# Notebook: a helical minibinder against a single-stranded DNA-binding protein

The target is the single-stranded DNA-binding protein from Bacteriovoracales; the sequence shown may be only one domain of it.

Target sequence: MSFSQIIIVGHLGADPDLKYTKSQTPVINLSVGSHERLRPTDPKDKKPKTYWHKCRKFGKLAETYKSMLKKGDKVFLKGQLVYDSWEDRSGRHHKDAIIEIDYLEKMHYENVTIDLGE

Starting binder sequence: GRVERAKRILMRMAKGSPIAQAFVLATAEMLEEVEDDEEFRAYALVFMRFIRHEVEEDEERRRRAQ

Modelled complex:
Amino acid sequence: MSFSQIIIVGHLGADPDLKYTKSQTPVINLSVGSHERLRPTDPKDKKPKTYWHKCRKFGKLAETYKSMLKKGDKVFLKGQLVYDSWEDRSGRHHKDAIIEIDYLEKMHYENVTIDLGE
Amino acid sequence: GRVERAKRILMRMAKGSPIAQAFVLATAEMLEEVEDDEEFRAYALVFMRFIRHEVEEDEERRRRAQ
Repeated sequence: MSFSQIIIVGHLGADPDLKYTKSQTPVINLSVGSHERLRPTDPKDKKPKTYWHKCRKFGKLAETYKSMLKKGDKVFLKGQLVYDSWEDRSGRHHKDAIIEIDYLEKMHYENVTIDLGE
Repeated sequence: GRVERAKRILMRMAKGSPIAQAFVLATAEMLEEVEDDEEFRAYALVFMRFIRHEVEEDEERRRRAQ
């Protein structure tokens, strides 16, 4: 038995993109940003990078995510890392890392935003 | 402190589910980095809902394996 799971706390970089497969299965695509976790050995003046993760969910929940999520929303998600292979118009091969979402929850950030001067 | 209390609660919720217990350890690590009290409560609440979900999924998986 093997085990592999990804957990992200981050924010949406764009509004969710809802599409349908040829078999009419809903699929939602999300771009979720997280900040690099700096190591003790990193230079003290190094600024954390933002990593953008391609995330998706198939099925009925995809439509729910479209209606409940917006650009800038903070989310907690858990999913599985998969790799999607494709070929562009010039014949070059690509391999995208995608997180297939198992669980997602919108985090309520209002109190923190209000405390920061709103 | 508050991290130890939250971890204890989450681990009790995860009793009987080794997968959920592994997630408690990972989420407790995230709680250690949260300094703001209101943000800590938001994370802890989300983690409780997540752990409950994982325990329920694990129980359903075990029922199907019978």

Every structure and every effect on binding below came from computation; they are reasonable guesses by a predictive model, and none was measured.

## 1. Ala22Ser and Ala42Val

The first mutant changed two small residues. Ala22, on the binder's helix 2, had no steady contact with the target. Ala42, on helix 3, only grazed the target's Met107 and His108.

Introducing Ala22Ser and Ala42Val was predicted to raise binding to the target, and both edits were carried forward. Val42 now packed against the target's Met107 and Tyr109, while Ser22 made only a passing contact with Phe3. The binder's Arg41 also settled against the target's Ile114. The likely reason is that valine offers more greasy surface than alanine, though the edits were not tested separately.

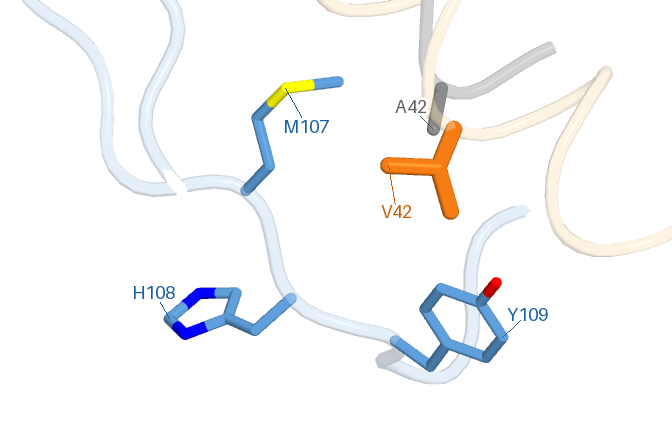
Close-up of Ala42Val, with the old side chain in gray, the new one in orange and the target's Met107, His108 and Tyr109 in blue. Throughout, dashed lines are the polar contacts of just the one model drawn; the discussion ignores those that don't recur across predictions.

## 2. Tyr43Glu

This mutant carried one edit, in the middle of helix 3. Tyr43 had packed against the target's Val9, Lys74 and Met107, and had also hydrogen-bonded to Lys74.

Following Tyr43Glu, the complex showed badly impaired predicted binding, and the working design stayed as it was. The model could not place the mutant reliably, so there were no trustworthy new contacts to read. Glutamate lacks tyrosine's aromatic ring, and losing that surface may have cost too much in this setting.

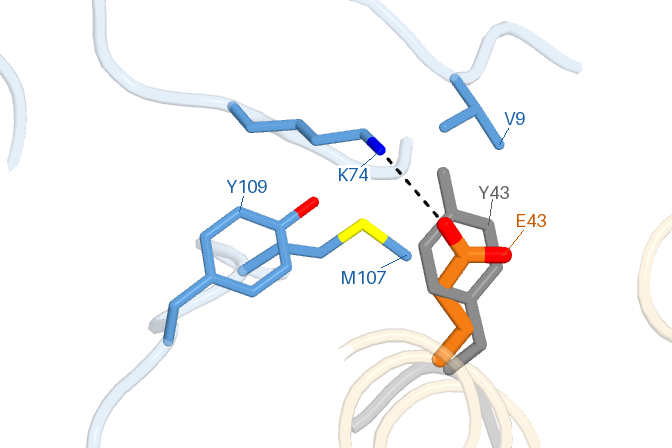
Close-up of Tyr43Glu beside the target's Val9, Lys74, Met107 and Tyr109.

## 3. Ile19Val, Thr27Leu and Tyr43Glu

Glu43 appeared again, now with two edits on helix 2. Ile19 had packed on the target's Phe3, and Thr27 had no steady contact. Tyr43 still held Val9, Lys74 and Met107 in the working design.

Evaluated Ile19Val, Thr27Leu and Tyr43Glu together. This binder was predicted to bind more weakly than the working design, which was kept. Glu43 formed a salt bridge with the target's Lys74, packed on Met107 and hydrogen-bonded to Tyr109. Leu27 reached Phe76, and the binder's Phe47 gained Val9. Against that, Val19 only brushed Phe3, and the binder's Arg5, Ile9 and Arg41 lost their packing on the target's Glu118, Leu116 and Ile114. Those losses may have outweighed the gains, but the trial cannot say which edit mattered.

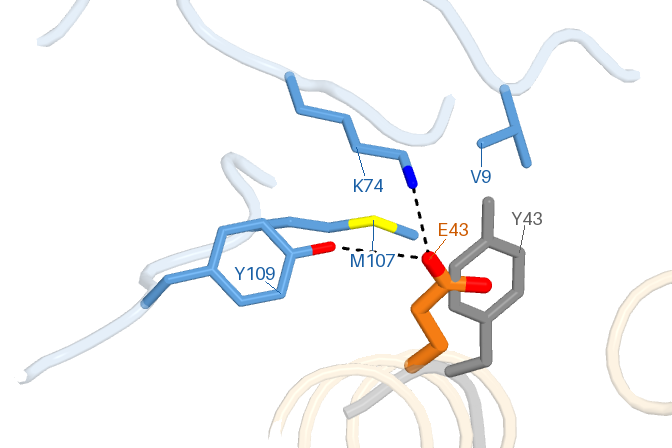
Close-up of Tyr43Glu, made alongside Ile19Val and Thr27Leu, with the target's Val9, Lys74, Met107 and Tyr109.

## 4. Thr27Leu, Met30Tyr and Tyr43Glu

This mutant kept Ile19 and changed Met30 on helix 2 instead, together with Thr27Leu and Tyr43Glu. Met30 had packed on the target's Ile7. Thr27 had no steady contact, and Tyr43 had its packing and hydrogen bond at Lys74.

Adding the three edits was expected to make binding tighter, and all were carried forward. The binder shifted its position on the target. Tyr30 packed on Val9 and hydrogen-bonded to Lys74, while Glu43 paired with Lys74, packed on Met107 and hydrogen-bonded to Tyr109. Leu27 packed on Phe76, Phe47 gained Val9, and the binder's Glu38 hydrogen-bonded to the backbone of Glu110. Contacts from Arg5 to Glu118, Ile9 to Leu116 and Phe23 to Lys78 were lost. A plausible reading is that Tyr30 supplied an aromatic ring and a hydroxyl near Lys74, leaving position 43 free to supply the negative charge.

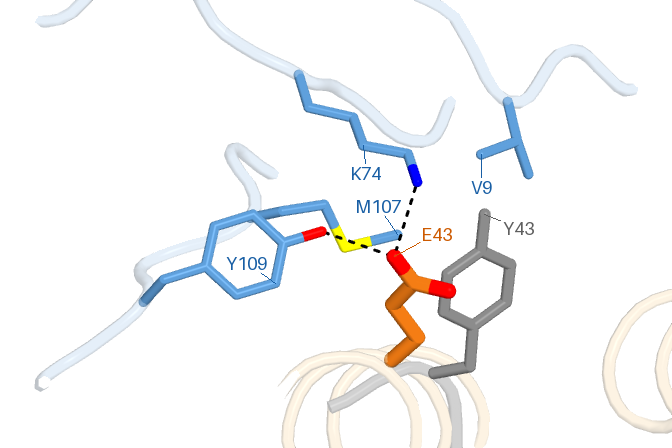
Close-up of Tyr43Glu, made alongside Thr27Leu and Met30Tyr, with the target's Val9, Lys74, Met107 and Tyr109.

## 5. Glu38Arg and Glu39Asp

Two neighbors on helix 3 were edited. Glu38 had packed on the target's Tyr109 and hydrogen-bonded to the backbone of Glu110. Glu39 had also packed on Tyr109.

Introducing Glu38Arg and Glu39Asp was predicted to lower binding to the target by a large margin, so neither edit was kept. Arg38 and Asp39 both ended without a steady target contact, and the binder's Glu43 lost its hydrogen bond to Tyr109. Aspartate is shorter than glutamate and may not have reached Tyr109, but the pair does not show which edit did the harm.

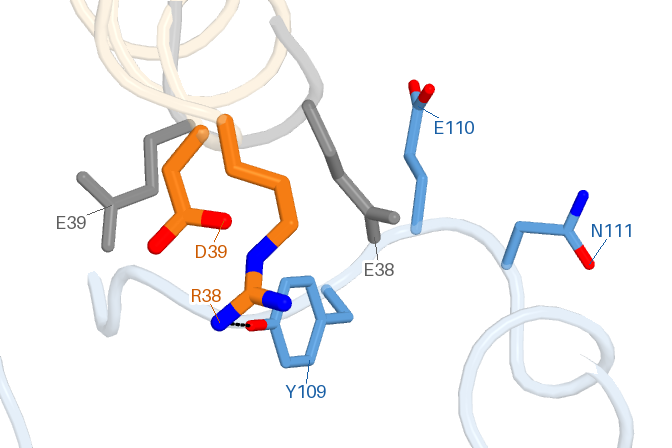
Close-up of Glu38Arg and Glu39Asp near the target's Tyr109, Glu110 and Asn111.

## 6. Glu4Arg, Leu10Met and Ile19Val

Two of these edits sat on helix 1, where neither Glu4 nor Leu10 had a steady target contact. The third returned to Ile19 on helix 2, which packed on the target's Phe3.

Following Glu4Arg, Leu10Met and Ile19Val, the complex showed improved predicted binding, and all three edits were carried forward. Val19 kept the packing on Phe3, while Arg4 and Met10 still had no steady contact with the target. The contacts do not explain the gain.

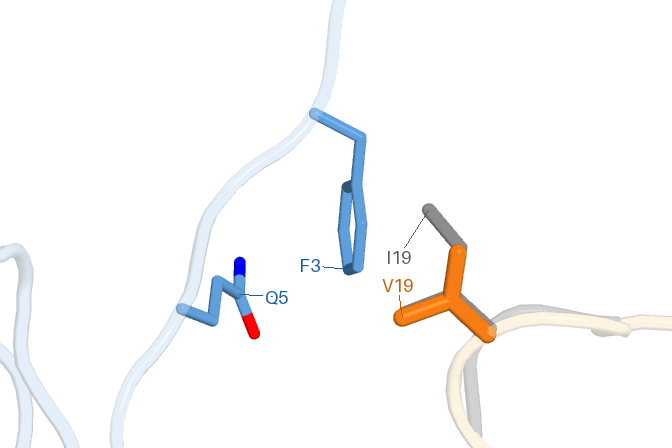
Close-up of Ile19Val beside the target's Phe3 and Gln5.

## 7. Phe23Tyr, Glu38Met and Arg49Tyr

This mutant touched three working contacts. Phe23, on helix 2, packed on the target's Gln5 and Ile7. On helix 3, Glu38 hydrogen-bonded to the backbone of Glu110, and Arg49 formed a salt bridge with Glu105.

Evaluated Phe23Tyr, Glu38Met and Arg49Tyr. This binder was predicted to bind far more weakly than the working design, which was kept. No reliable placement emerged, so the new contacts are unknown. Tyrosine normally carries no positive charge to pair with Glu105, which may be part of the cost, but the three edits cannot be told apart.

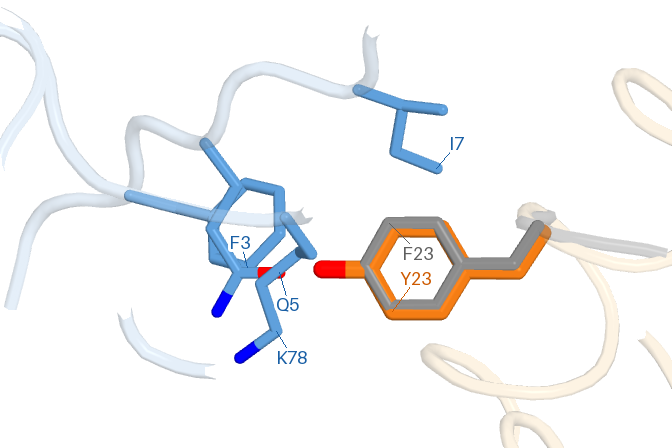
Close-up of Phe23Tyr, laid onto the earlier design's pose, with the target's Phe3, Gln5, Ile7 and Lys78.

## 8. Phe23Met, Glu29Asp and Glu43His

Phe23 was edited again, with Glu29 on the same helix and Glu43 on helix 3. Phe23 packed on the target's Gln5 and Ile7, and Glu29 formed a salt bridge with Arg37. Glu43 paired with Lys74, packed on Met107 and Tyr109, and hydrogen-bonded to Tyr109.

Adding these edits was expected to make binding much weaker, and the working design stood. Met23 kept its packing on Gln5 and Ile7, but Asp29 only skimmed Arg37 and His43 kept only Met107. The binder's Glu39 picked up a salt bridge with Lys74, while Tyr30 lost its hydrogen bond there. Histidine cannot supply glutamate's negative charge, a likely contributor to the drop.

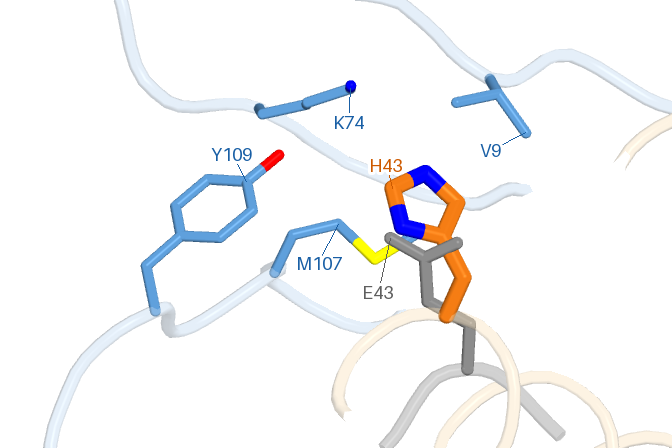
Close-up of Glu43His with the target's Val9, Lys74, Met107 and Tyr109.

## 9. Leu27Val, Phe50Ile and Glu54Tyr

Leu27, on helix 2, had only light contact with the target's Ile7 and Phe76. On helix 3, Phe50 packed on Phe76, Lys78 and Tyr103, and Glu54 formed a salt bridge with Lys78.

Introducing Leu27Val, Phe50Ile and Glu54Tyr was predicted to lower binding to the target sharply, so the edits were dropped. The model offered no dependable pose. Isoleucine has no aromatic ring to set against Phe76 and Tyr103, which may have hurt, though the other two edits could share the blame.

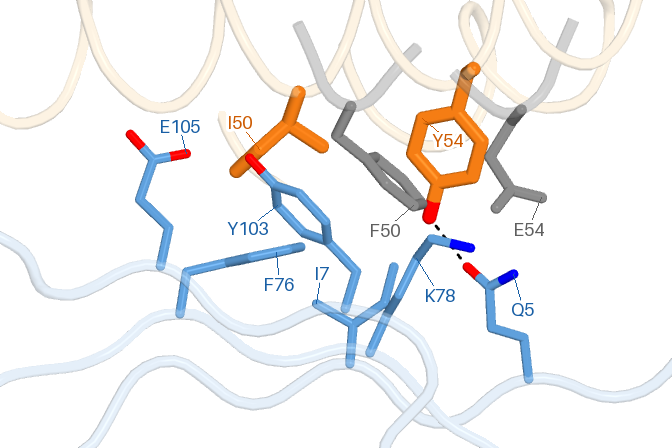
Close-up of Phe50Ile and Glu54Tyr around the target's Gln5, Ile7, Phe76, Lys78, Tyr103 and Glu105.

## 10. Glu38Arg

This mutant made one edit on helix 3, without any change at Glu39. Glu38 hydrogen-bonded to the backbone of the target's Glu110.

Following Glu38Arg, the complex showed improved predicted binding, and the edit was carried forward. Arg38 kept a hydrogen bond to the backbone of Glu110 and added one to Thr113. Arginine's long side chain can form several hydrogen bonds, which probably suited this loop. The result also casts more suspicion on Glu39Asp in the fifth mutant, although the working design had changed elsewhere since then.

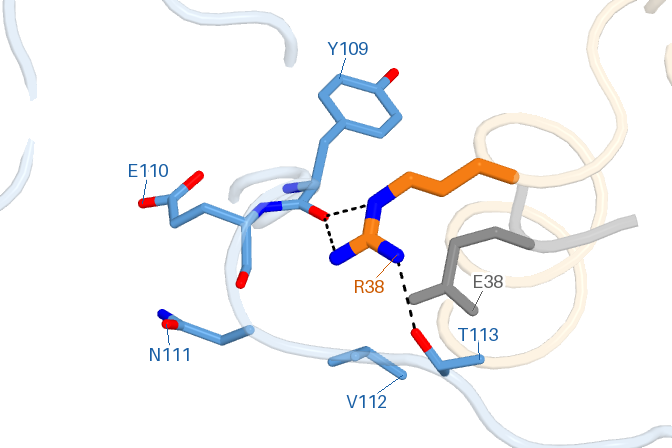
Close-up of Glu38Arg with the target's Tyr109, Glu110, Asn111, Val112 and Thr113.

## 11. Glu29Lys, Arg41Ile and Glu43Thr

Glu29 formed a salt bridge with the target's Arg37, and Arg41 only grazed Ile114. Glu43 paired with Lys74 and held Met107 and Tyr109.

Evaluated Glu29Lys, Arg41Ile and Glu43Thr. This binder was predicted to bind far more weakly than the working design, which was kept. Ile41 did pack on Ile114, and Arg38 packed on Tyr109, but Lys29 had no steady contact and Thr43 kept only Met107. Glu39 gained a salt bridge with Lys74, while Phe23 lost Lys78 and Tyr30 lost its hydrogen bond to Lys74. Lysine has the same charge as Arg37, so repulsion may have added to the losses.

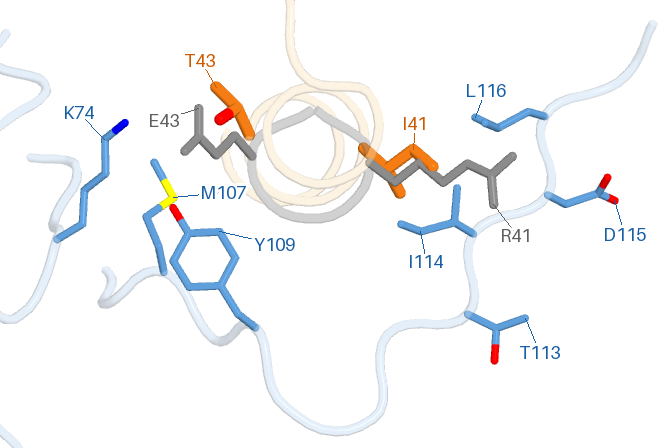
Close-up of Arg41Ile and Glu43Thr with the target's Lys74, Met107, Tyr109, Thr113, Ile114, Asp115 and Leu116.

## 12. Arg5Ile, Val42Ala and Val46Gln

Arg5, on helix 1, had no steady contact. On helix 3, Val42 packed on the target's Met107 and Tyr109, and Val46 packed on Phe76, Glu105 and Met107.

Adding these edits was expected to make binding much weaker, and none was kept. The pose was too uncertain to read. Glutamine is polar and probably fits poorly against Phe76 and Met107, but the edits were not separated.

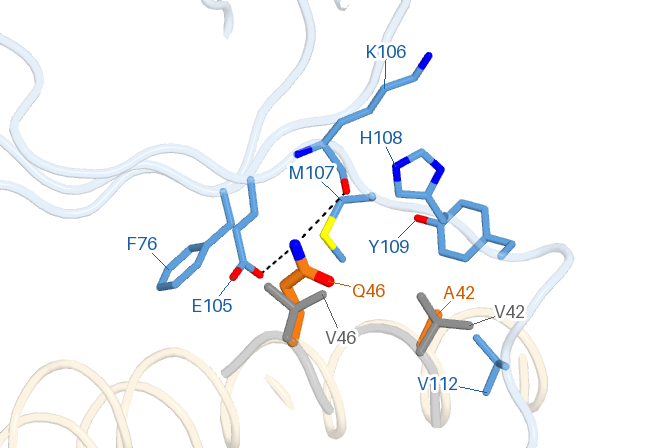
Close-up of Val42Ala and Val46Gln with the target's Phe76, Glu105, Lys106, Met107, His108, Tyr109 and Val112.

## 13. Glu43Val

Glu43 was edited alone. It paired with the target's Lys74, packed on Met107 and Tyr109, and hydrogen-bonded to Tyr109.

Introducing Glu43Val was predicted to lower binding to the target, a plain drop rather than a collapse, and the working design stood. Val43 packed only on Met107. Glu39 took up a salt bridge with Lys74, but Glu29 lost its bridge to Arg37 and Tyr30 its hydrogen bond to Lys74. Valine can offer neither charge nor a side-chain hydrogen bond, which probably explains much of the loss.

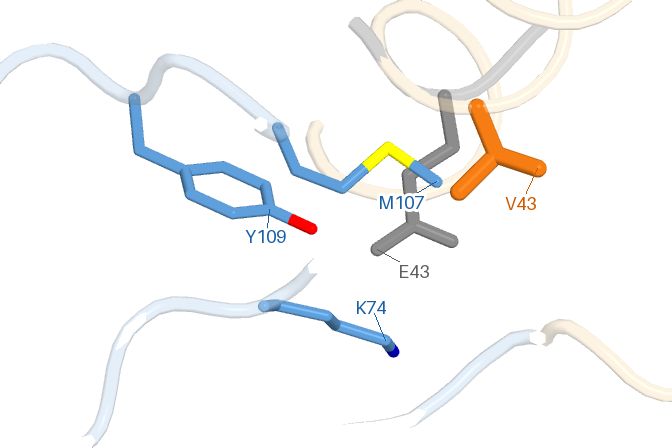
Close-up of Glu43Val beside the target's Lys74, Met107 and Tyr109.

## 14. Phe23Val and Phe50Pro

Both edits replaced aromatic residues. Phe23 packed on the target's Gln5, Ile7 and Lys78; Phe50 packed on Phe76, Lys78 and Tyr103.

Following Phe23Val and Phe50Pro, the complex showed severely impaired predicted binding, and the edits were dropped. No trustworthy pose was found. Proline tends to disrupt helices, so it may have disturbed helix 3 as well as removing a ring, but the share due to Phe23Val is unknown.

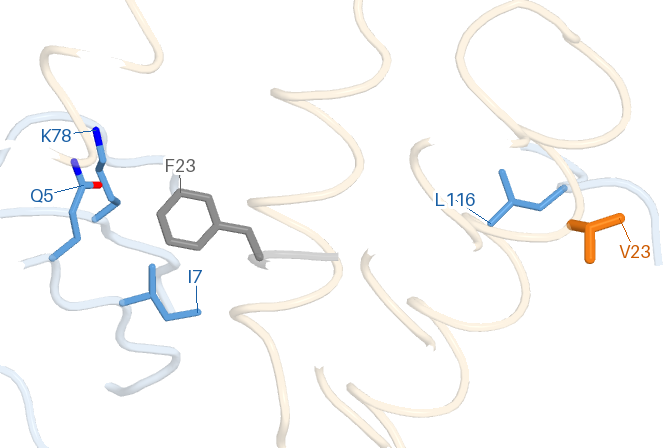
Close-up of Phe23Val, laid onto the earlier design's pose, with the target's Gln5, Ile7, Lys78 and Leu116.

## 15. Phe40Val, Phe47Pro and Phe50Ile

Three phenylalanines on helix 3 were replaced. Phe40 had no steady target contact, Phe47 packed on the target's Val9 and Phe76, and Phe50 packed on Phe76, Lys78 and Tyr103.

Evaluated Phe40Val, Phe47Pro and Phe50Ile. This binder was predicted to bind far more weakly than the working design, which was retained. Again the model settled on no clear pose. Proline within the helix is a likely source of trouble, but the trial does not isolate it.

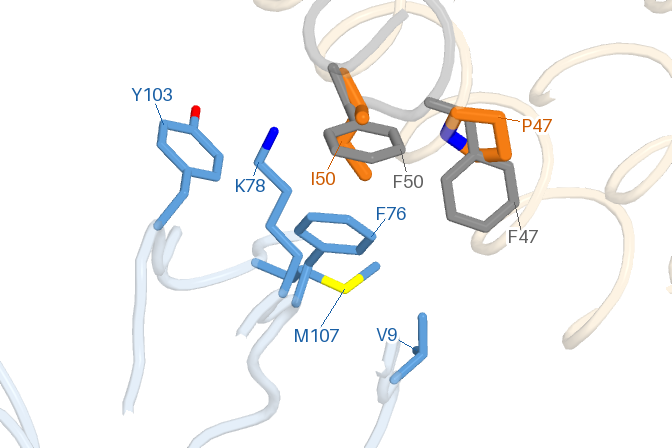
Close-up of Phe47Pro and Phe50Ile with the target's Val9, Phe76, Lys78, Tyr103 and Met107.

## 16. Val19Glu, Phe23Tyr and Glu43Tyr

Val19 packed on the target's Phe3, and Phe23 on Gln5, Ile7 and Lys78. Glu43, with its salt bridge to Lys74 and contacts to Met107 and Tyr109, went back to the starting design's tyrosine.

Adding these edits was expected to make binding much weaker, and none was kept. Glu19 and Tyr23 each hydrogen-bonded to Gln5, and Tyr23 still packed on Gln5 and Ile7. Tyr43 packed on Val9, Lys74 and Met107 and hydrogen-bonded to Lys74. Arg5 and Ile9 gained packing on Leu116, and Arg38 on Tyr109. However, Tyr30 lost both Val9 and Lys74, and Glu29 lost Arg37. Tyr43 may have taken over the surface that Tyr30 had been using.

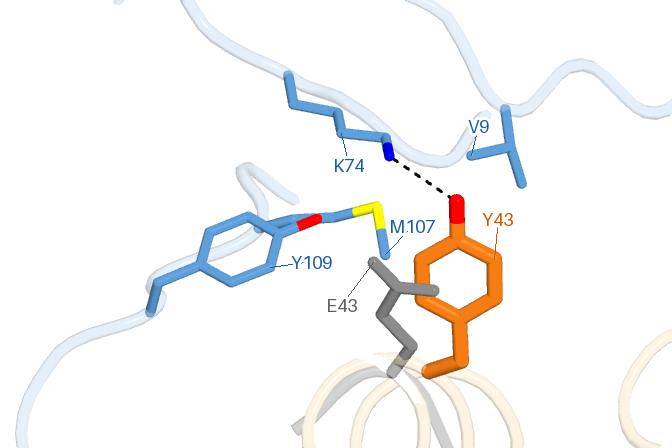
Close-up of Glu43Tyr with the target's Val9, Lys74, Met107 and Tyr109.

## 17. Tyr30Phe and Val42Ile

Tyr30 packed on the target's Val9 and hydrogen-bonded to Lys74. Val42 packed on Met107 and Tyr109.

Introducing Tyr30Phe and Val42Ile was predicted to lower binding to the target by a large margin, so the working design stayed. Phe30 kept Val9 but lost the hydrogen bond, as expected without tyrosine's hydroxyl. Ile42 packed on Tyr109 and Val112, no longer on Met107. Either change could have contributed.

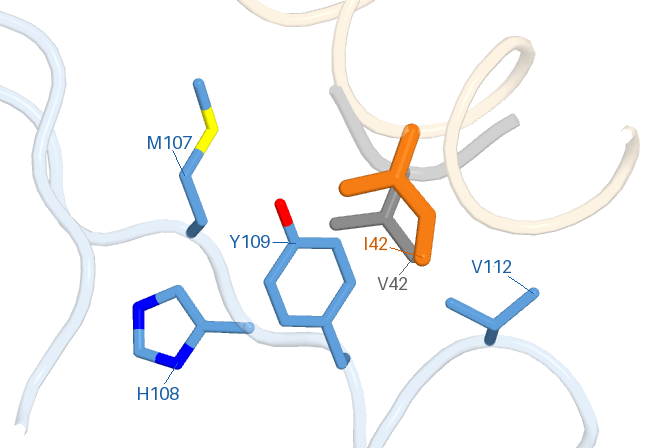
Close-up of Val42Ile with the target's Met107, His108, Tyr109 and Val112.

## 18. Val42Asn, Glu43Met and Phe47Val

This mutant edited three contact residues on helix 3. Val42 packed on the target's Met107 and Tyr109, Glu43 held Lys74, Met107 and Tyr109, and Phe47 packed on Val9 and Phe76.

Following these edits, the complex showed severely impaired predicted binding, and they were not kept. Asn42 and Val47 made only loose contacts, while Met43 packed on Val9 and Met107. Glu39 gained Lys74, but Phe23 lost Lys78, Glu29 lost Arg37 and Tyr30 lost its hydrogen bond to Lys74. Valine is smaller than phenylalanine and probably covered less of Phe76, one possible part of a joint effect.

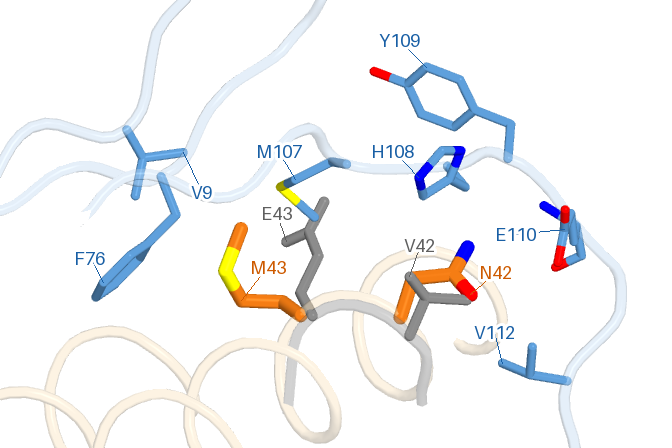
Close-up of Val42Asn and Glu43Met with the target's Val9, Phe76, Met107, His108, Tyr109, Glu110 and Val112.

## 19. Tyr30Arg, Glu39Asn and Leu45Phe

Tyr30 packed on the target's Val9 and hydrogen-bonded to Lys74, and Glu39 packed on Tyr109. Leu45 had no steady target contact.

Evaluated Tyr30Arg, Glu39Asn and Leu45Phe. This binder was predicted to bind far more weakly than the working design, which was kept. No reliable pose was obtained. Arg30 would put a positive charge near Lys74, a plausible source of repulsion, though the other edits may also have contributed.

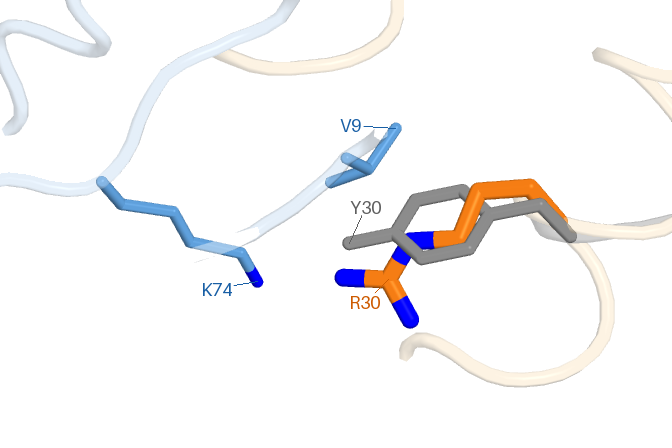
Close-up of Tyr30Arg, laid onto the earlier design's pose, with the target's Val9 and Lys74.

## The final design

The tenth mutant remained the best. It was predicted to bind far more strongly than the starting design, with a confidently modelled interface.

Final binder sequence: GRVRRAKRIMMRMAKGSPVAQSFVLALAEYLEEVEDDREFRVEALVFMRFIRHEVEEDEERRRRAQ

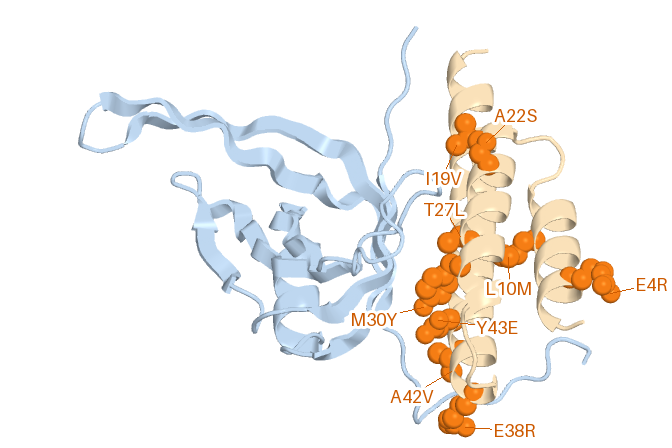
The whole final complex, with the target in pale blue, the binder in pale orange and the side chains that differ from the start as orange spheres.

## What this target wants from a binder

The predictions favor a greasy core flanked by well-matched charges. On helix 3, Val42, Val46, Phe47 and Phe50 cover the target's Val9, Phe76, Tyr103, Met107 and Tyr109. Smaller, polar or proline replacements there all appeared in mutants predicted to be far weaker, though always in combination. Even the slightly larger isoleucine at 42 came in a losing pair. On helix 2, Phe23 covers Gln5, Ile7 and Lys78. Tyrosine, methionine and valine there also came only in losing groups, so the preference for phenylalanine is likely but not isolated. Position 19 accepts a small greasy residue against Phe3.

Around Lys74, the favored arrangement is Tyr30 with Glu43. Glu43 did poorly while Met30 was present, yet once Tyr30 was in place, replacing Glu43 with valine alone weakened predicted binding. The two positions are best designed together.

Arg38 is the clearest single gain, reaching Glu110's backbone and Thr113. Beside it, glutamate at 39 looks safer than aspartate or asparagine, although neither was tried alone. Acids at 29 and 33 suit Arg37, Arg49 suits Glu105, and Glu54 suits Lys78; position 33 was never varied, and the others were varied only in groups.

The predictions advise against positive charge facing Lys74 or Arg37, proline within helix 3, and trading away several contact residues at once.